Design review of an antibody Fv against the TFIIS N-terminal domain

The site on the N-terminal domain of bovine transcription elongation factor A protein 1 (TFIIS) posed a problem of mixed chemistry. Its helices displayed hydrophobic side chains among basic and acidic ones, so a binder had to cover nonpolar surface without burying charges unpaired.

Target sequence: DEVIRIAKKMDKMVQKKNAAGALDLLKELKNIPMTLELLQSTRIGMSVNAIRKQSTDEEVTSLAKSLIKSWKKLLDGP

Starting design: VH: QVQLVQSGAEVKKPGASVKVSCKASGYNSYFYEIHWVRQAPGQGLEWIGYIPLSNGKPYYNQKFKNRVTMTRDTSTSTAYMELSRLRSEDTAVYYCARSPFGILLGGYYFDIWGQGTTLTVSS VL: DIQMTQSPSSLSASVGDRVTITCKASQSLLEWQSYLLNWYQQKPGKAPKLLIYAADNLESGVPSRFSGSGSGTDFTLTISPVQAEDFATYYCQQGLEPPLTFGAGTKLELK

Here is the predicted structure of the unmutated complex.
């Protein structure tokens, strides 16, 4: 639920070409214990990557990149 | 560790069939597809099709649709590819590869590959 | 079907060089905000190994001397600096839609 809410907000920001406000949402995501089920069901990885590609704010792009990298590790198993 | 282990090399005559296995281990295979890609000697890579381990509903490259069957066994986390009515041009190394389709980013990419199974078709 | 044109077919380089390999798709590889172009390395007798996914995402465990860039239909793989273990064949692959297709490959040889 929380991840879906964040994903919808990020997707709206990308549609409006206004990813500058995403930093707080990315920080919220960092605090959520991510699982493969959540990644698949919410598609949050695509939303975060879209923020990373659209934003010109280095803090936003750096955090987005870090989250994608950490979630990629879940694919490799424990 | 995460790996895909394929069955051993095969030598077949034209007109025969071959069935190659691909056993997944070290990860939850439910969330992934197994794709099959072949490489003829000295040539590039050619995609054959895929099967999601979750539902077992394959999708085939139309080039192979009438000759290929992909199945899976969830209890052993194993995917199978059977190619029938073999011709000499089917001589190639056959790879299975995992795709985490839709889990992290969109699209199809192959992050883990099996070691390959060499098929030789000769009369 | 999406055709992938890869160039050059071969090139020679020395250890320490900067190398670029290009890949052109017959149509845009955009899905939403991602360009679904992947790069693989293959050494003789071995399976391909993923280097870059979705144009510019470096696969875990791949050295940072590898990088990907591009958008739309035009993509590049850059290796800088080239190391001795990088002499291999490189393939691009479109991940947008079946049938999934690969470039013909670029063989990087020691000069």
């Amino acid at each position: 639920d929380e991840v879906i809410r964040i994903a919808k907000k990020m997707d709206k920001m990308v549609q409006k070409k206004n990813a500058a406000g995403a930093l707080d949402l990315l920080k919220e995501l960092k605090n959520i214990p991510m699982t493969l089920e959540l990644l698949q069901s919410t598609r949050i990885g695509m939303s975060v990557n879209a923020i990373r590609k659209q934003s010109t704010d280095e803090e936003v792009t750096s955090l987005a990149k870090s989250l994608i990298k950490s979630w990629k590790k879940l694919l490799d198993g424990p | 560790q995460v790996q895909l282990v394929q069955s051993g090399a095969e030598v077949k005559k034209p007109g025969a069939s071959v069935k190659v296995s691909c056993k997944a281990s070290g990860y939850n295979s439910y969330f992934y597809e197994i794709h099959w890609v072949r490489q003829a000697p000295g040539q590039g890579l050619e995609w054959i099709g895929y099967i999601p381990l979750s539902n077992g509903k394959p999708y085939y490259n139309q080039k192979f649709k009438n000759r290929v069957t992909m199945t899976r066994d969830t209890s052993t986390s194993t995917a199978y590819m059977e190619l029938s009515r073999l011709r000499s041009e089917d001589t190639a190394v056959y790879y299975c590869a995992r795709s985490p389709f839709g889990i992290l980013l969109g699209g199809y990419y192959f992050d883990i590959w099996g070691q390959g199974t060499t098929l030789t078709v000769s009369s | 079907d999406i055709q992938m044109t890869q160039s050059p077919s071969s090139l020679s380089a020395s250890v320490g060089d900067r190398v670029t390999i290009t890949c052109k798709a017959s149509q845009s590889l955009l899905e939403w905000q991602s360009y679904l172009l992947n790069w693989y390395q293959q050494k003789p007798g071995k399976a391909p190994k993923l280097l870059i996914y979705a144009a510019d995402n470096l696969e875990s465990g791949v050295p940072s001397r590898f990088s990907g860039s591009g958008s739309g239909t035009d993509f590049t793989l850059t290796i800088s600096p080239v190391q001795a273990e990088d002499f291999a064949t490189y393939y691009c692959q479109q991940g947008l839609e079946p049938p999934l297709t690969f470039g013909a490959g670029t063989k990087l040889e020691l000069k």

All structures and outcomes here were computed predictions, and none was measured. Numbering is sequential along each chain. Binder residues are marked VH or VL, and unmarked residues belong to the target.

Variant 1. VH p.Asn28Lys was combined with VL p.Trp32Gln and p.Gln33Gly. VH Asn28 had no consistent contact, while both VL residues lay against Val14 and Ala50, and the tryptophan also met Asp11. With these mutations, predicted affinity held, and the starting design stayed. VH Lys28 reached Leu36 and VL Gln32 hydrogen-bonded to Arg43, perhaps offsetting the lost packing.

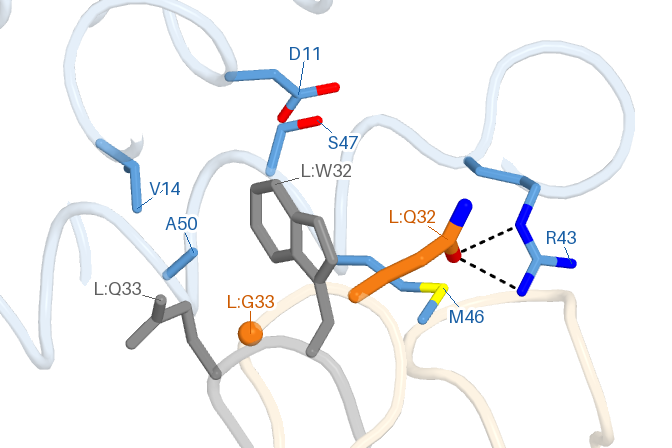
VL p.Trp32Gln and p.Gln33Gly, with old side chains gray, new ones orange, and target residues including Val14, Arg43 and Ala50 blue. These views use one predicted model apiece and draw its polar contacts as dashes; the text counts only contacts that most of the models share.

Variant 2. VH p.Tyr32Val, VL p.Trp32Arg and VL p.Asn57Asp replaced a tyrosine hydrogen-bonded to the Leu75 backbone, the tryptophan over Asp11, and an asparagine grazing Asn49 and Arg52. In this variant, predicted binding was far stronger, and it became the best design so far. VL Arg32 formed a salt bridge with Asp11 and a hydrogen bond to Ser47, VL Asp57 paired with Arg52 and Lys53, and VH Val32 still touched Leu75. Charge matching probably helped, although no mutation was tested alone.

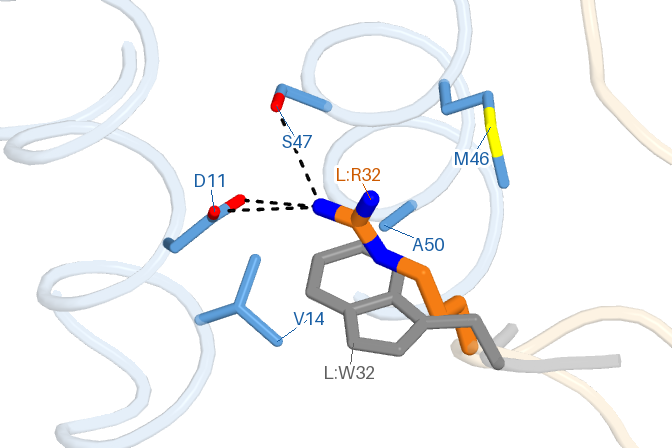
VL p.Trp32Arg beside target Asp11, Met46 and Ser47.

Variant 3. VH p.Arg98Asn, VH p.Leu104Lys and VL p.Asp57Gln changed the partner of Asp76, a leucine resting on Trp71, Lys72 and Leu75, and the partner of Arg52 and Lys53. The predicted binding verdict was far worse. The complex could not be modelled with confidence, but removing salt bridges and placing a charge against nonpolar surface were plausible causes.

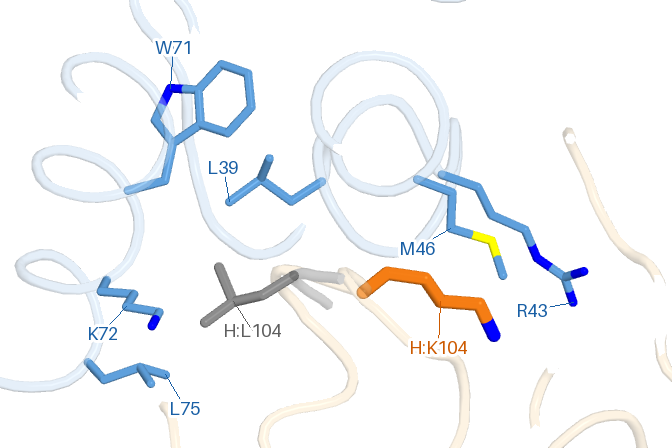
VH p.Leu104Lys with target Trp71, Lys72 and Leu75.

Variant 4. VH p.Leu53Gln altered a CDR-H2 residue with no stable target contact. Predicted affinity stayed about level, and the mutation was not kept. The glutamine only brushed Gln40, suggesting a peripheral position.

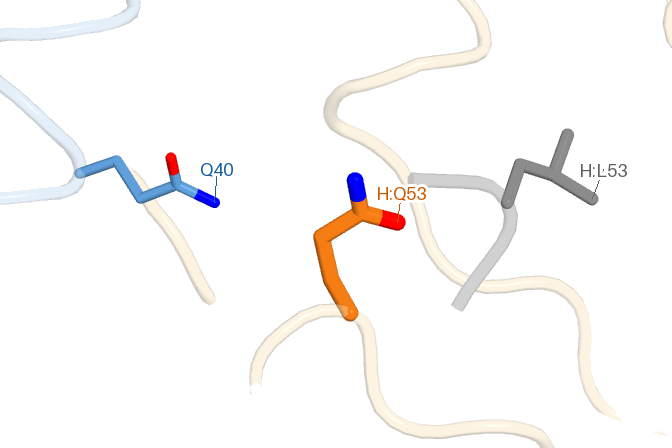
VH p.Leu53Gln near target Gln40, with the old binder laid onto the new pose.

Variant 5. VH p.Ile103Leu and p.Leu105Pro came with VL p.Gln33Gly. The isoleucine had touched Leu39 and Gln40, the leucine Asn49 and Ile68, and the glutamine Val14, Ala50 and Gln54. The modelled bond with the target was stronger than in the best design so far, and all three were carried forward. VH Leu103 kept the same partners, VH Pro105 added Gly45, and VL Gly33 made almost no contact. Proline may have stiffened CDR-H3 in a close-fitting shape, but its share was not isolated.

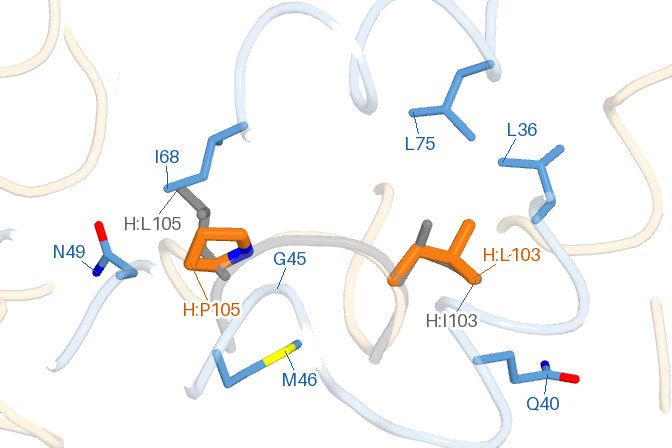
VH p.Leu105Pro and p.Ile103Leu among target Gln40, Gly45, Asn49 and Ile68.

Variant 6. VH p.Leu103Ile restored isoleucine where leucine had met Leu39 and Gln40. The computed binding verdict was steady, and leucine stayed. The pose shifted and the isoleucine retained Leu39, so either isomer appeared to serve.

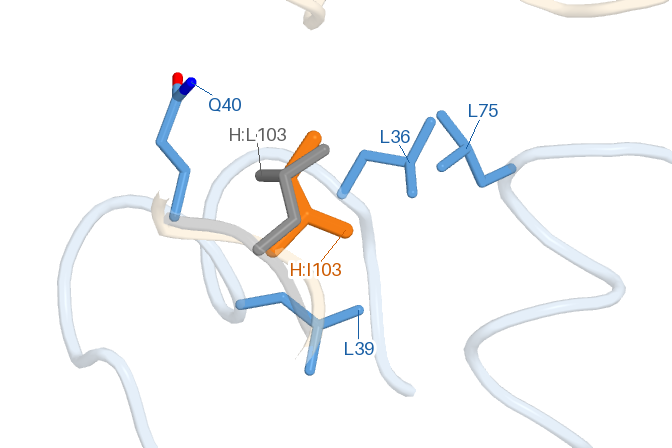
VH p.Leu103Ile with target Leu36, Leu39, Gln40 and Leu75.

Variant 7. VL p.Gly33Tyr put an aromatic ring where glycine had scarcely reached Lys53. Expected affinity held, and glycine remained. The tyrosine lay against Val14, Ala50, Lys53 and Gln54, but the extra contact brought no evident benefit.

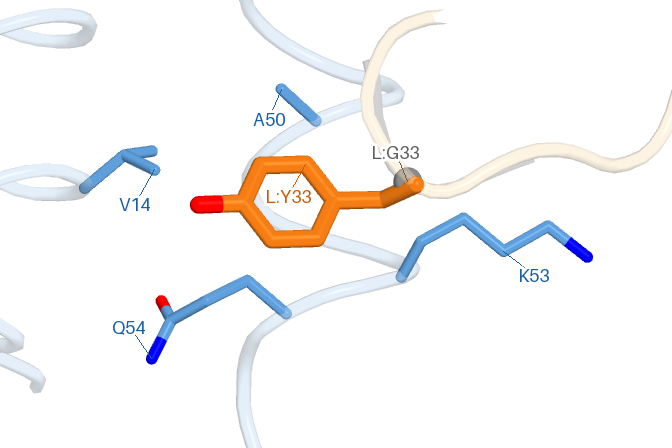
VL p.Gly33Tyr beside target Val14, Ala50, Lys53 and Gln54.

Variant 8. VH p.Ser54Tyr, p.Gly102Tyr and p.Pro105Phe enlarged a serine and a glycine that had only skimmed the target around Gln40, and the proline seated on Gly45, Asn49 and Ile68. In this variant, predicted binding was weaker than in the best design so far. Both tyrosines made little contact, while VH Phe105 reached Leu39, Ile68, Trp71 and Lys72. VH Asn28 lost its contacts with Leu36, Leu74 and Leu75, so the added bulk may have disturbed the fit of CDR-H1.

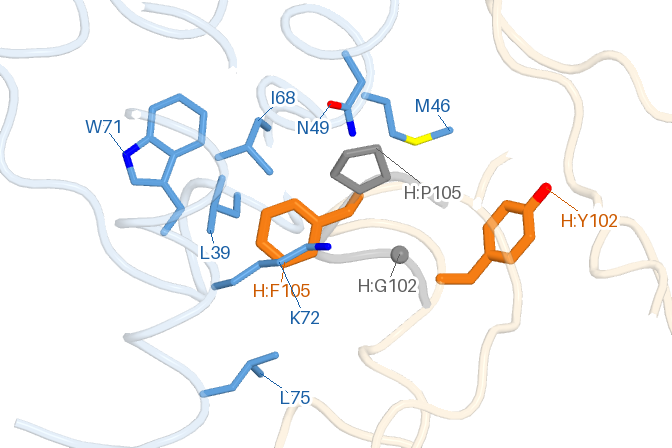
VH p.Pro105Phe and p.Gly102Tyr with target Met46, Ile68, Trp71 and Lys72.

Variant 9. VH p.Phe31Tyr, p.Val32Tyr and p.Leu103Met changed a phenylalanine on Leu36, Glu37 and Gln40, a valine grazing Leu75, and the leucine on Leu39 and Gln40. The predicted verdict was that binding worsened. VH Tyr31 hydrogen-bonded to Glu37, and the other two new residues touched Leu75. However, the pose moved and VH Asn28 lost Leu74 and Leu75, possibly through crowding.

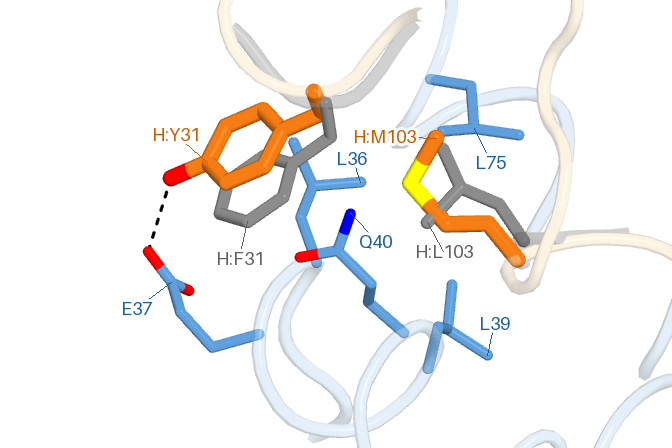
VH p.Leu103Met and p.Phe31Tyr near target Leu36, Glu37, Gln40 and Leu75.

Variant 10. VL p.Glu59Tyr replaced a glutamate salt-bridged to Lys72. As a result, predicted affinity increased slightly, and this became the best design so far. The tyrosine hardly touched Lys72, so its own contacts did not explain the gain. A shifted pose may have contributed, with the backbones of VH Asn28 and VH Phe31 hydrogen-bonding to Leu75 and Gln40, respectively.

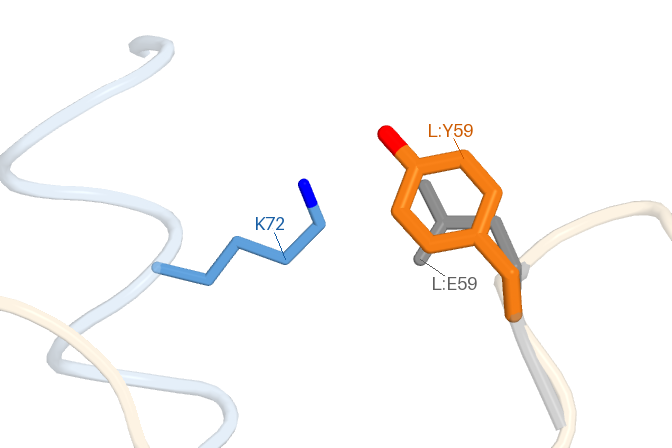
VL p.Glu59Tyr near target Lys72, with the old binder laid onto the new pose.

Variant 11. VH p.Asn28Ser, p.Phe101Gly and p.Pro105Tyr replaced the asparagine at Leu36 and Leu75, a phenylalanine against Arg43, and the proline at Gly45, Asn49 and Ile68. The modelled bond was far weaker than in the best design so far. VH Ser28 still hydrogen-bonded to the target backbone and VH Tyr105 reached Arg52, but VH Gly101 had no lasting contact. Losing both the phenyl ring and the proline may have loosened CDR-H3.

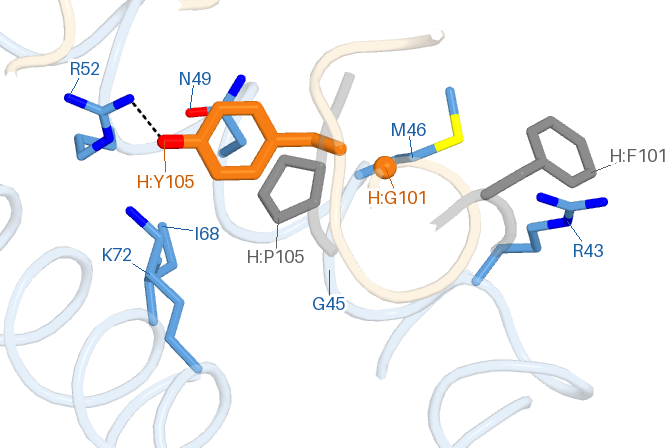
VH p.Pro105Tyr and p.Phe101Gly with target Arg43, Gly45, Arg52 and Ile68.

Variant 12. VH p.Leu53Gln, VH p.Leu103Ile and VL p.Tyr59Glu changed an unengaged leucine, a leucine now on Leu36, Gln40 and Leu75, and the tyrosine near Lys72. The computed binding verdict was steady, and none was kept. VL Glu59 regained its salt bridge and VH Ile103 met Leu39 and Gln40, suggesting that any preference at these positions was small.

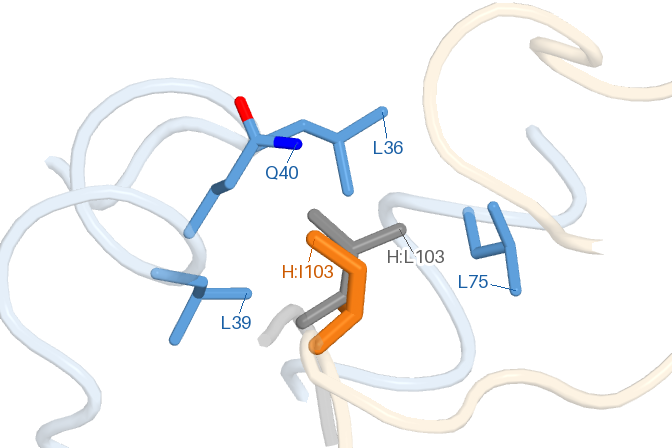
VH p.Leu103Ile among target Leu36, Leu39, Gln40 and Leu75.

Variant 13. VH p.Asn28Ile accompanied VL p.Arg32Met and p.Leu36Lys. The asparagine had contacted target Leu36 and Leu75, the arginine Asp11, Met46 and Ser47, and the VL leucine Met46. As a result of these mutations, predicted affinity decreased sharply. In a shifted pose, VL Met32 kept only Met46, and the other two had no steady partner. The lost salt bridge may have mattered, but could not be separated from the other losses.

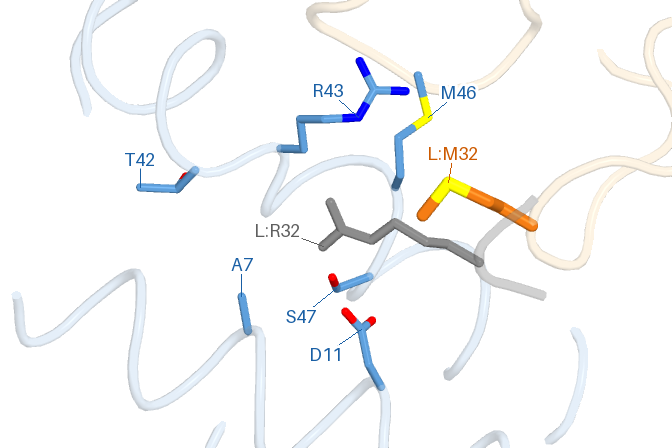
VL p.Arg32Met beside target Asp11, Arg43, Met46 and Ser47.

Variant 14. VH p.Arg98Tyr, p.Phe101Asn and p.Gly106Ile altered the arginine paired with Asp76, the ring on Arg43, and a glycine skimming Met46. In this variant, predicted binding was far weaker than in the best design so far. VH Tyr98 touched Leu75, VH Asn101 scarcely reached Arg43, and VH Ile106 met Asn49. These contacts apparently could not replace the salt bridge and aromatic packing.

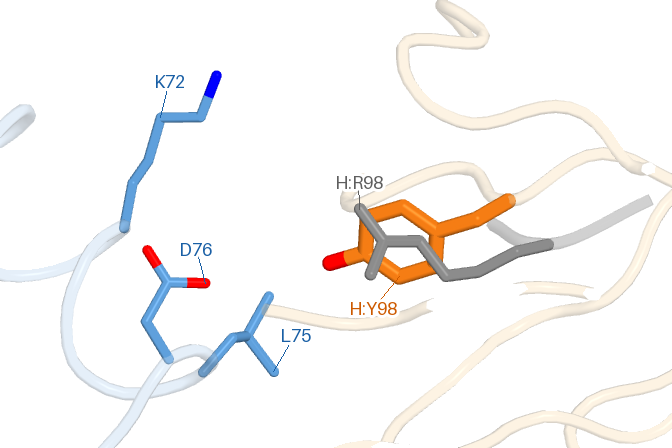
VH p.Arg98Tyr with target Lys72, Leu75 and Asp76.

Variant 15. VH p.Pro100Tyr, VH p.Gly107Ile and VL p.Ser34Phe enlarged residues in light contact, the proline with Leu75, the glycine with Arg43 and Met46, and the serine with Met46 and Lys53. The predicted binding verdict was much worse. No reliable pose emerged, leaving clashes or altered loop shapes as conjectures.

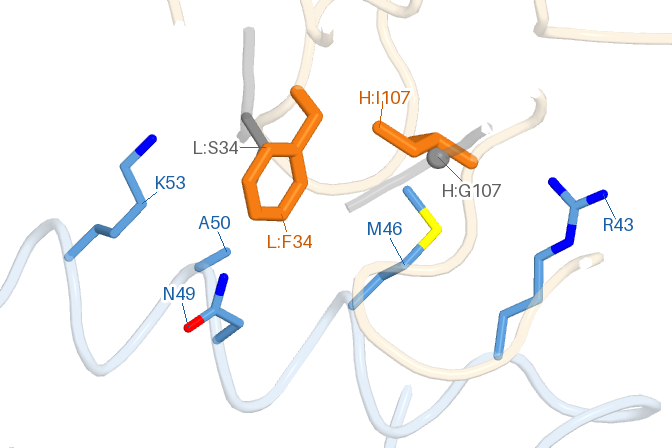
VL p.Ser34Phe and VH p.Gly107Ile with target Arg43, Met46 and Lys53.

Variant 10 was the best overall, with a confidently modelled interface and far better predicted binding than the start. It carried VH p.Tyr32Val, p.Ile103Leu and p.Leu105Pro, and VL p.Trp32Arg, p.Gln33Gly, p.Asn57Asp and p.Glu59Tyr.

Final design: VH: QVQLVQSGAEVKKPGASVKVSCKASGYNSYFVEIHWVRQAPGQGLEWIGYIPLSNGKPYYNQKFKNRVTMTRDTSTSTAYMELSRLRSEDTAVYYCARSPFGLLPGGYYFDIWGQGTTLTVSS VL: DIQMTQSPSSLSASVGDRVTITCKASQSLLERGSYLLNWYQQKPGKAPKLLIYAADDLYSGVPSRFSGSGSGTDFTLTISPVQAEDFATYYCQQGLEPPLTFGAGTKLELK

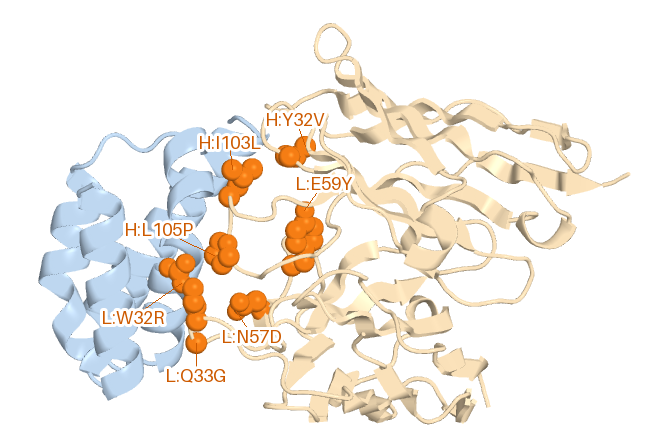
The final complex, with the target pale blue, the binder pale orange, and side chains that differ from the start as orange spheres.

The predictions favored a hydrophobic CDR-H3 flanked by matched charges, although most positions were judged only in combination. In VH, that meant phenylalanine at 101 against Arg43, leucine or isoleucine at 103, leucine at 104 against Trp71 and Lys72, and proline at 105 beside Gly45. The favored charge pairs were VL Arg32 with Asp11, VL Asp57 with Arg52 and Lys53, and VH Arg98 with Asp76. VH Asn28 and VH Phe31 added packing and backbone hydrogen bonds, while VH 53, VL 33 and VL 59 tolerated the alternatives tried. The predictions disfavored combinations that removed the favored charge pairs, put lysine at VH 104, stripped the ring from VH 101, or replaced the glycines and prolines of CDR-H3 with bulky side chains.